The surface this binder covers is a patch of helix and strands, where tryptophan, phenylalanine and leucine side chains lie among charged residues, next to the target's N-terminal loop. The target is a DUF6879 domain-containing protein from Actinomycetes.

Its sequence is: MVGATQRSLAHLEMREHYGHDDPAYLRWREGQRGDAVLPAEAEKWHELVRESVARGVTWRRLRVVPEPLTDYLRWEHHITTAVNVEAGEEVRWLPRRRASGLLLPGNDLWLFDRRTVKFHHLSPDPEGEGLIDHGDELTNDPAVVAQTIAAFDAAWEHGILHGEFQPD

The binder, a helical miniprotein of 85 residues, starts as: ESAKTDIELALIMLPDDVGEQVYFLIEDAIEKGLDEEKILEAFDEFLEEFIEAVQENGNNKEAMMEVVNEFAERLEEAQEEQEEQ

Every structure and binding outcome here is computed, not measured. Each mutant carries substitutions in the template, meaning the best binder so far, which at first is the starting design.

What happens with Leu14Lys + Asp16Tyr, just past the first helix? The pair is predicted to impair binding severely. In the template, the backbones of these residues hydrogen-bond to target Lys118 and Asp136, respectively, and the aspartate forms a salt bridge with that lysine. The mutant cannot be placed reliably on the target, so its contacts offer no explanation.

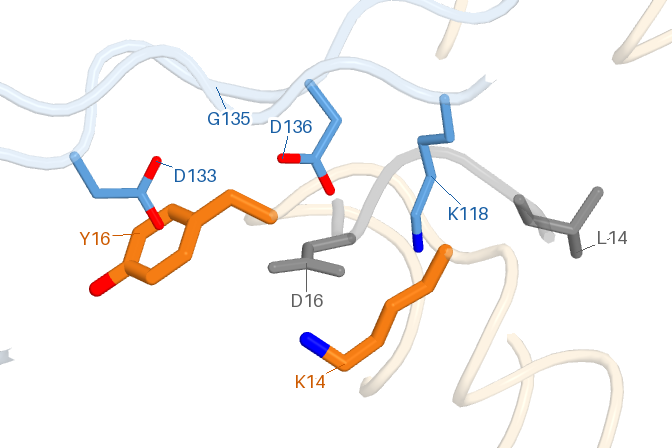
Leu14Lys + Asp16Tyr near target Lys118, Asp133 and Asp136, with old side chains gray, new ones orange and target residues blue. Only one of the repeated predictions is pictured each time, with dashes for its possible hydrogen bonds; the description keeps to bonds found in a majority of the models.

How does Leu9Ser + Met13Arg + Leu47Phe fare? It is predicted to impair binding. Binder Leu9, in the first helix, rests against target Leu48, Ser52 and Trp59, a surface serine seems too short to cover. The arginine keeps target Phe112 and trades Thr116 for a salt bridge to Asp113, while the phenylalanine loses target Val2. Lost packing may outweigh the new charge pair.

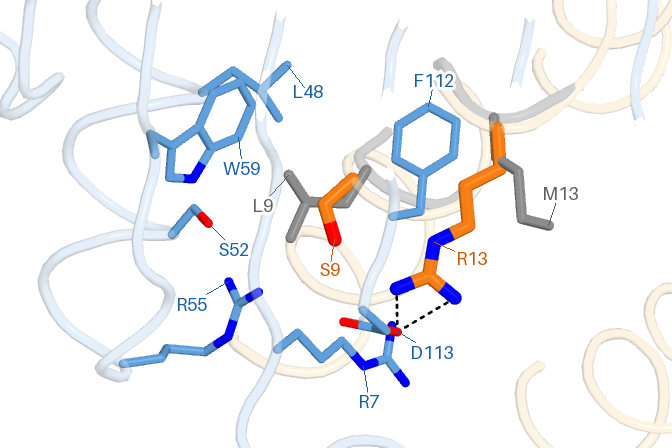
Leu9Ser + Met13Arg with target Leu48, Trp59, Phe112 and Asp113.

And Glu8Ala + Ile12Pro + Asp44Leu? These are predicted to impair binding greatly, leaving no dependable model of the complex. Binder Ile12 nestles among target Trp45, Trp59, Trp110 and Phe112, and its backbone hydrogen-bonds to target Lys118. Proline could distort the first helix here, although the other substitutions may contribute.

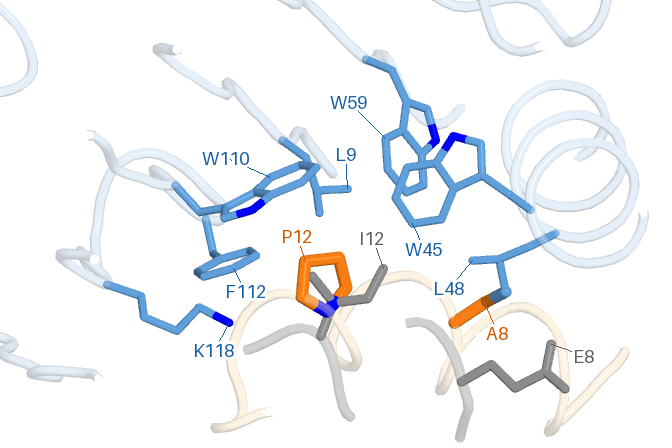
Glu8Ala + Ile12Pro with target Trp45, Leu48, Trp59, Trp110 and Phe112.

What should we expect from Thr5Ile + Leu9Phe + Leu14Ile? The combination is predicted to impair binding. Phenylalanine reaches further, adding target Leu9 and Val57, and binder position 14 keeps its backbone bond. Isoleucine, however, lacks the hydroxyl with which binder Thr5 can hydrogen-bond to target Glu51. More hydrophobic contact does not necessarily make a better interface.

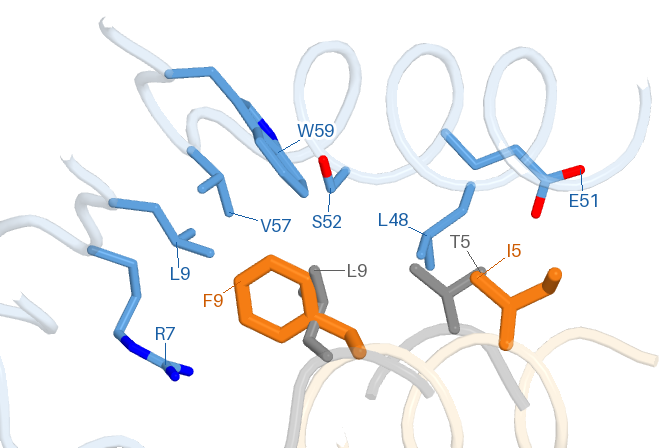
Thr5Ile + Leu9Phe with target Leu48, Glu51, Val57 and Trp59.

Where does Pro15Ile + Phe50Tyr take us? Binding is predicted to be badly impaired, and the binder's placement becomes uncertain. Binder Pro15 only grazes the target, while Phe50, in the third helix, leans on target Leu138. Proline's rigidity may shape the loop after the first helix, but this pair cannot establish that.

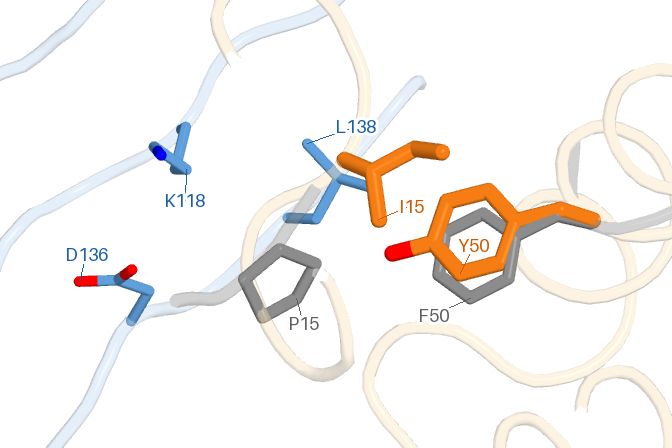
Pro15Ile + Phe50Tyr laid onto the template's pose, with target Lys118, Asp136 and Leu138.

What about Asp16Lys + Ile51Leu + Glu80Lys? This set is predicted to improve binding and becomes the template. Binder Asp16 pairs with target Lys118 but also lies near the target's Asp133 and Asp136. Lysine gives up the salt bridge, keeps the backbone bond and presumably relieves the repulsion. Binder Leu51 gains a backbone hydrogen bond to target Asn140, which may also help, while Lys80, in the fourth helix, makes no lasting contact.

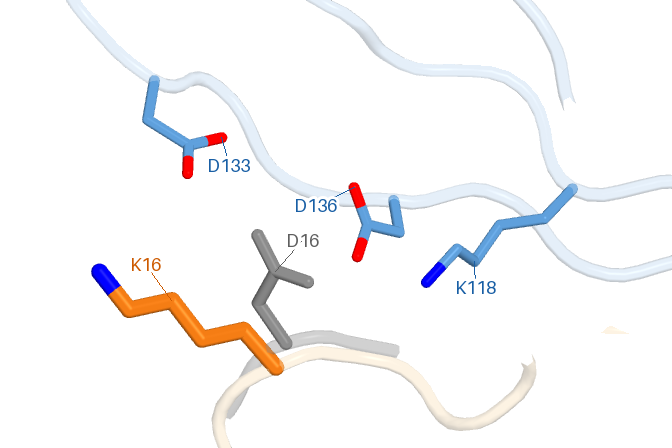
Asp16Lys with target Lys118, Asp133 and Asp136.

On this new template, what does Glu1Gln + Asp6Ala do? It is predicted to impair binding. The binder's first residue has no stable contact in either form, but its Asp6 forms a salt bridge with target Arg55 that alanine cannot make. That loss is the likelier cause.

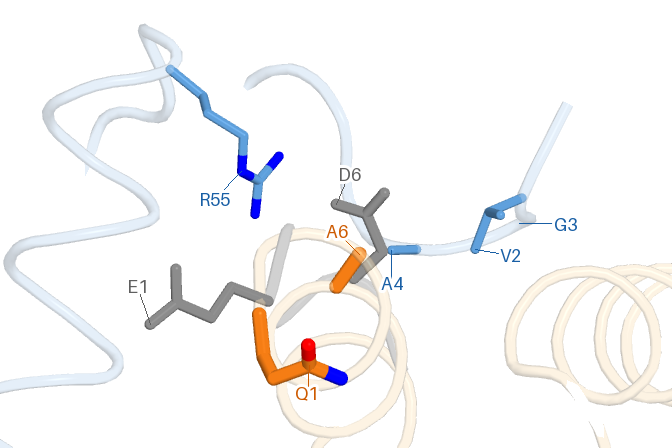
Glu1Gln + Asp6Ala with target Val2, Ala4 and Arg55.

How about Thr5Lys + Gln55Leu + Met64Tyr? The prediction is impaired binding. Lysine might seem a natural partner for target Glu51, yet it merely lies against it, and the threonine's hydrogen bond disappears. Binder positions 55 and 64 only brush the target before and after, so suspicion falls on position 5.

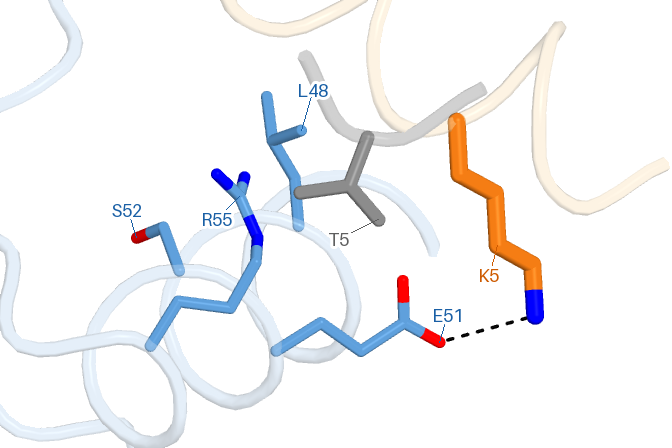
Thr5Lys with target Leu48, Glu51, Ser52 and Arg55.

What follows from Glu8Asp + Ile12Trp + Gly58Phe? Together they are predicted to impair binding sharply. Tryptophan stays in the aromatic pocket but loses target Leu9 and Trp59, suggesting that it is too bulky to seat well. The shorter aspartate scarcely reaches target Leu48. Beside the new phenylalanine, binder Asn59 also loses its hydrogen bond to the backbone of target Leu138.

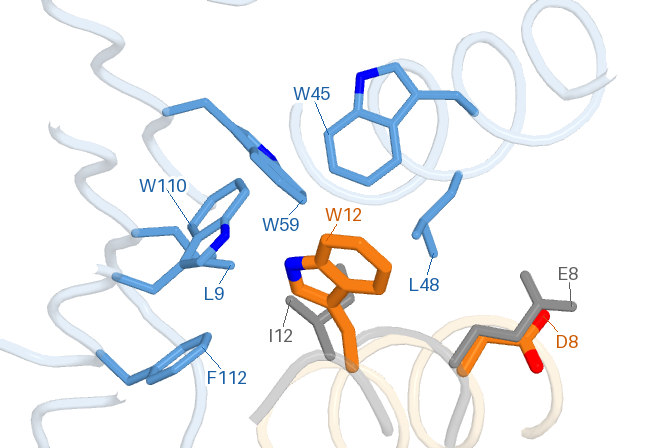
Glu8Asp + Ile12Trp with target Trp45, Leu48, Trp59, Trp110 and Phe112.

And if we make Ile12Val + Leu40Met? Predicted binding is about the same. Valine loses target Trp45 and Trp59 but retains target Leu9, Trp110 and Phe112, along with the backbone bond. The pocket apparently accepts a smaller branched side chain. Binder position 40 has no consistent contact either way, and the template stays.

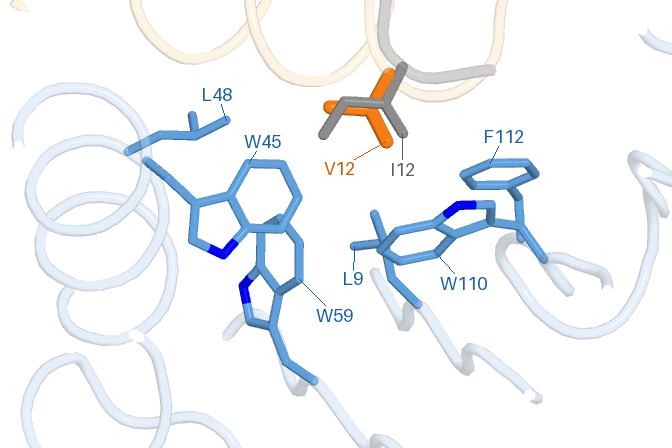
Ile12Val with target Leu9, Trp45, Trp59, Trp110 and Phe112.

What is the effect of Thr5Arg + Asp44Ile? The pair is predicted to impair binding heavily. Arginine abandons target Glu51 and bonds to the backbone of target Arg55, bringing positive charges together. The binder shifts, and its Leu9 leaves target Leu48 and Ser52. Since binder position 44 holds no steady contact, the arginine probably drives the move.

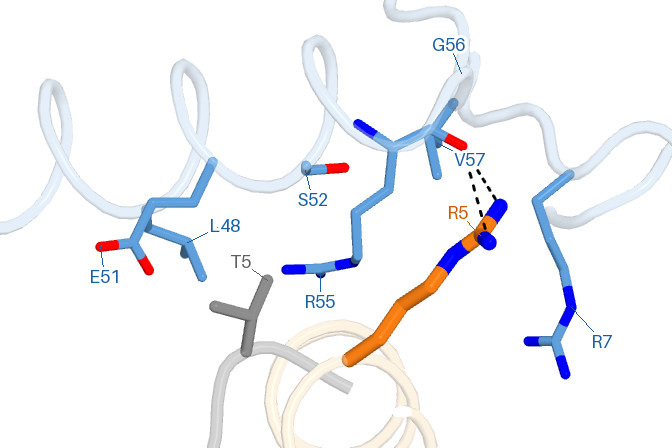
Thr5Arg with target Leu48, Glu51, Ser52 and Arg55.

How does the design respond to Met13Ile + Pro15Ala? Binding is predicted to be severely impaired, with no trustworthy arrangement of the complex. In the template, binder Met13 lies against target Phe112 and Thr116, and binder Pro15 against target Leu138. A branched side chain may fit poorly where flexible methionine sits, or alanine may loosen the loop.

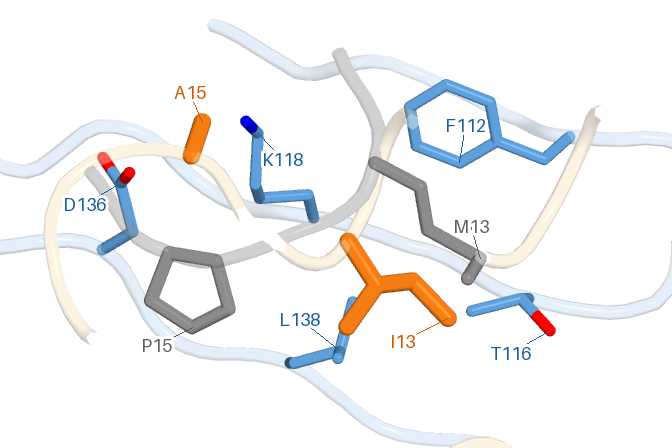
Met13Ile + Pro15Ala laid onto the template's pose, with target Phe112, Thr116 and Leu138.

What comes of Glu8Tyr + Gly58Asp? It is predicted to leave binding essentially unchanged and is not carried forward. Tyrosine only skims target Leu48, where glutamate rests, and the aspartate in the binder's loop finds no regular partner. Neither original side chain appears essential.

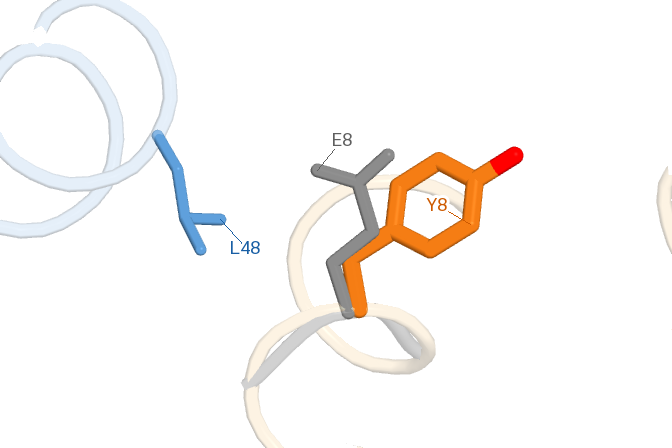
Glu8Tyr beside target Leu48.

Now, what of Leu9Ala + Phe50Leu + Gln55Asn? These smaller side chains are predicted to impair binding. Alanine keeps target Leu48 but loses Ser52 and Trp59, the new leucine hardly meets target Leu138, and the asparagine remains peripheral. As with serine, binder position 9 seems underfilled, though the loss at position 50 may matter too.

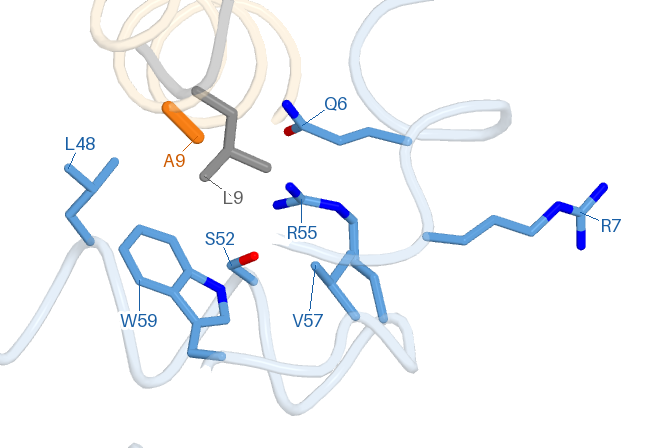
Leu9Ala with target Leu48, Ser52 and Trp59.

Which way does Ser2Trp + Leu14Tyr go? It is predicted to impair binding drastically. In the template, binder Ser2 touches target Arg55, and the backbone of binder Leu14 bonds to target Lys118. The mutant has no convincing placement, so contacts cannot tell us which substitution matters.

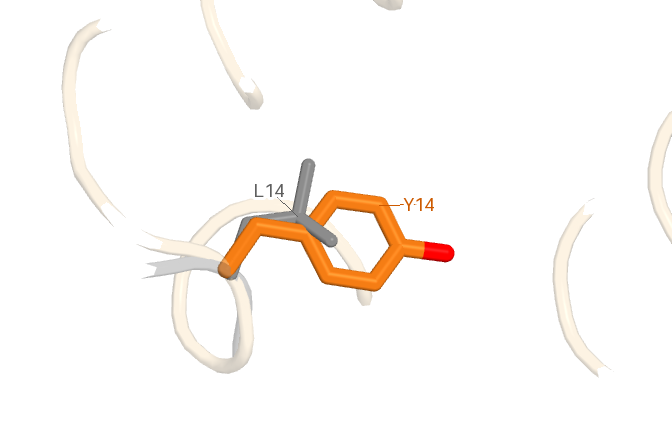
Leu14Tyr, with no target residue close enough to be drawn.

What do we get from Lys16Leu + Phe50Tyr + Leu51Met? The trio is predicted to impair binding. Binder position 16 keeps its backbone bond, and tyrosine still meets target Leu138. Methionine lies against target Leu138 and Asn140 but loses the backbone bond to the latter, while binder Val54 loses target Leu138 and Thr139. Either this rearrangement or the removal of a positive charge near the target's aspartates could be responsible.

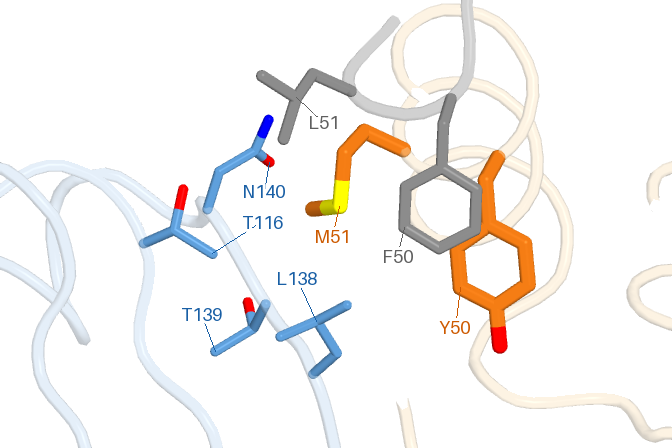
Phe50Tyr + Leu51Met with target Leu138, Thr139 and Asn140.

How does Ser2Trp + Ile12Leu compare? Binding is predicted to hold roughly steady, and the template is retained. Leucine keeps the aromatic contacts of the pocket, and tryptophan touches target Arg55 as serine does. Because Ser2Trp is tolerated here, Leu14Tyr becomes the likelier culprit in the earlier pair.

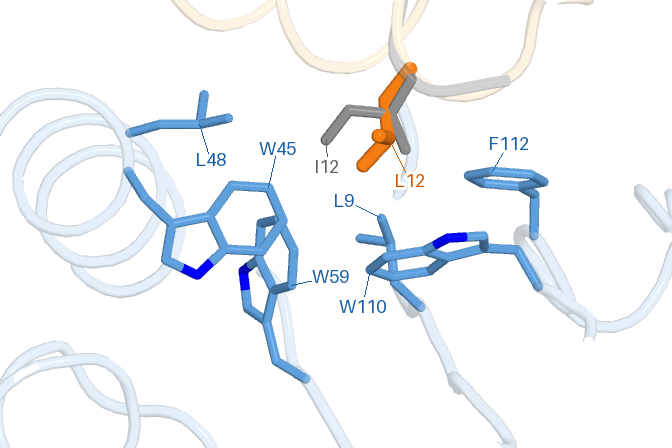
Ile12Leu with target Trp45, Trp59, Trp110 and Phe112.

What does Leu9Gln + Gln55Gly bring? It is predicted to improve binding, and both substitutions are kept. The new glutamine leaves target Leu48, stays against target Trp59 and adds the target's Thr5, Leu9 and Val57. It also hydrogen-bonds to target Gln6, Ser52 and Arg55. This site seems to suit a side chain long enough to pack and polar at its tip. Binder position 55 remains marginal, so Leu9Gln is the more plausible source of the gain, though it is never tested alone.

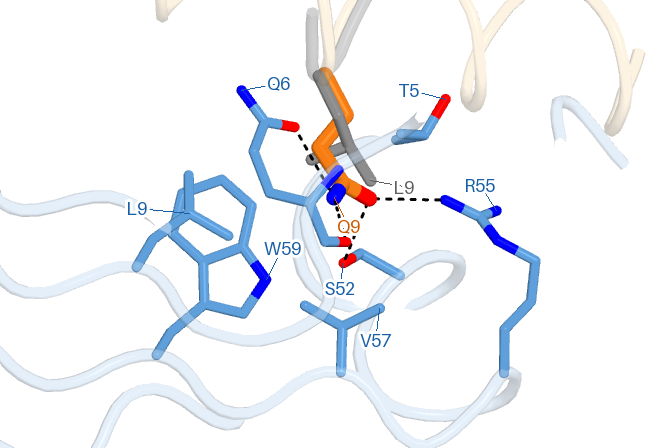
Leu9Gln with target Gln6, Ser52, Arg55, Val57 and Trp59.

This last mutant is the best overall. It carries Leu9Gln + Asp16Lys + Ile51Leu + Gln55Gly + Glu80Lys, which together are predicted to improve binding greatly over the starting design.

Its sequence is: ESAKTDIEQALIMLPKDVGEQVYFLIEDAIEKGLDEEKILEAFDEFLEEFLEAVGENGNNKEAMMEVVNEFAERLEEAQKEQEEQ

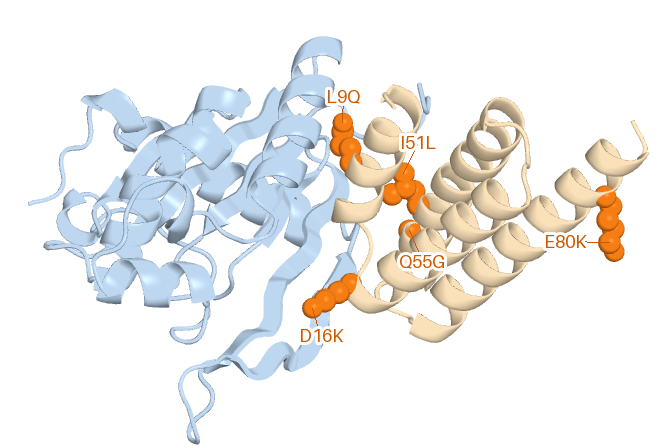
The final complex, with the target pale blue, the binder pale orange and side chains that differ from the start as orange spheres.

So what does this target want? Every mutant combines substitutions, so lessons about single positions are inferences. Along the binder's first helix, the predictions favor threonine at 5 to hydrogen-bond with target Glu51, aspartate at 6 to pair with target Arg55, and glutamine at 9 to combine packing with hydrogen bonds. Position 12 calls for a medium aliphatic side chain in the aromatic pocket, whether isoleucine, leucine or valine, with methionine beside it at 13.

Further along the binder, they favor keeping Leu14 and Pro15 in the stretch whose backbone bonds to target Lys118 and Asp136, with lysine at 16 near the acidic patch. Binder Phe50, Leu51, Val54 and Asn59 cover the target from Glu137 to Asn140 through hydrophobic packing and hydrogen bonds. The predictions argue against long positive side chains at binder position 5, tiny or aromatic ones at 9, proline or tryptophan at 12, a negative charge at 16, and changes to positions 13 through 15.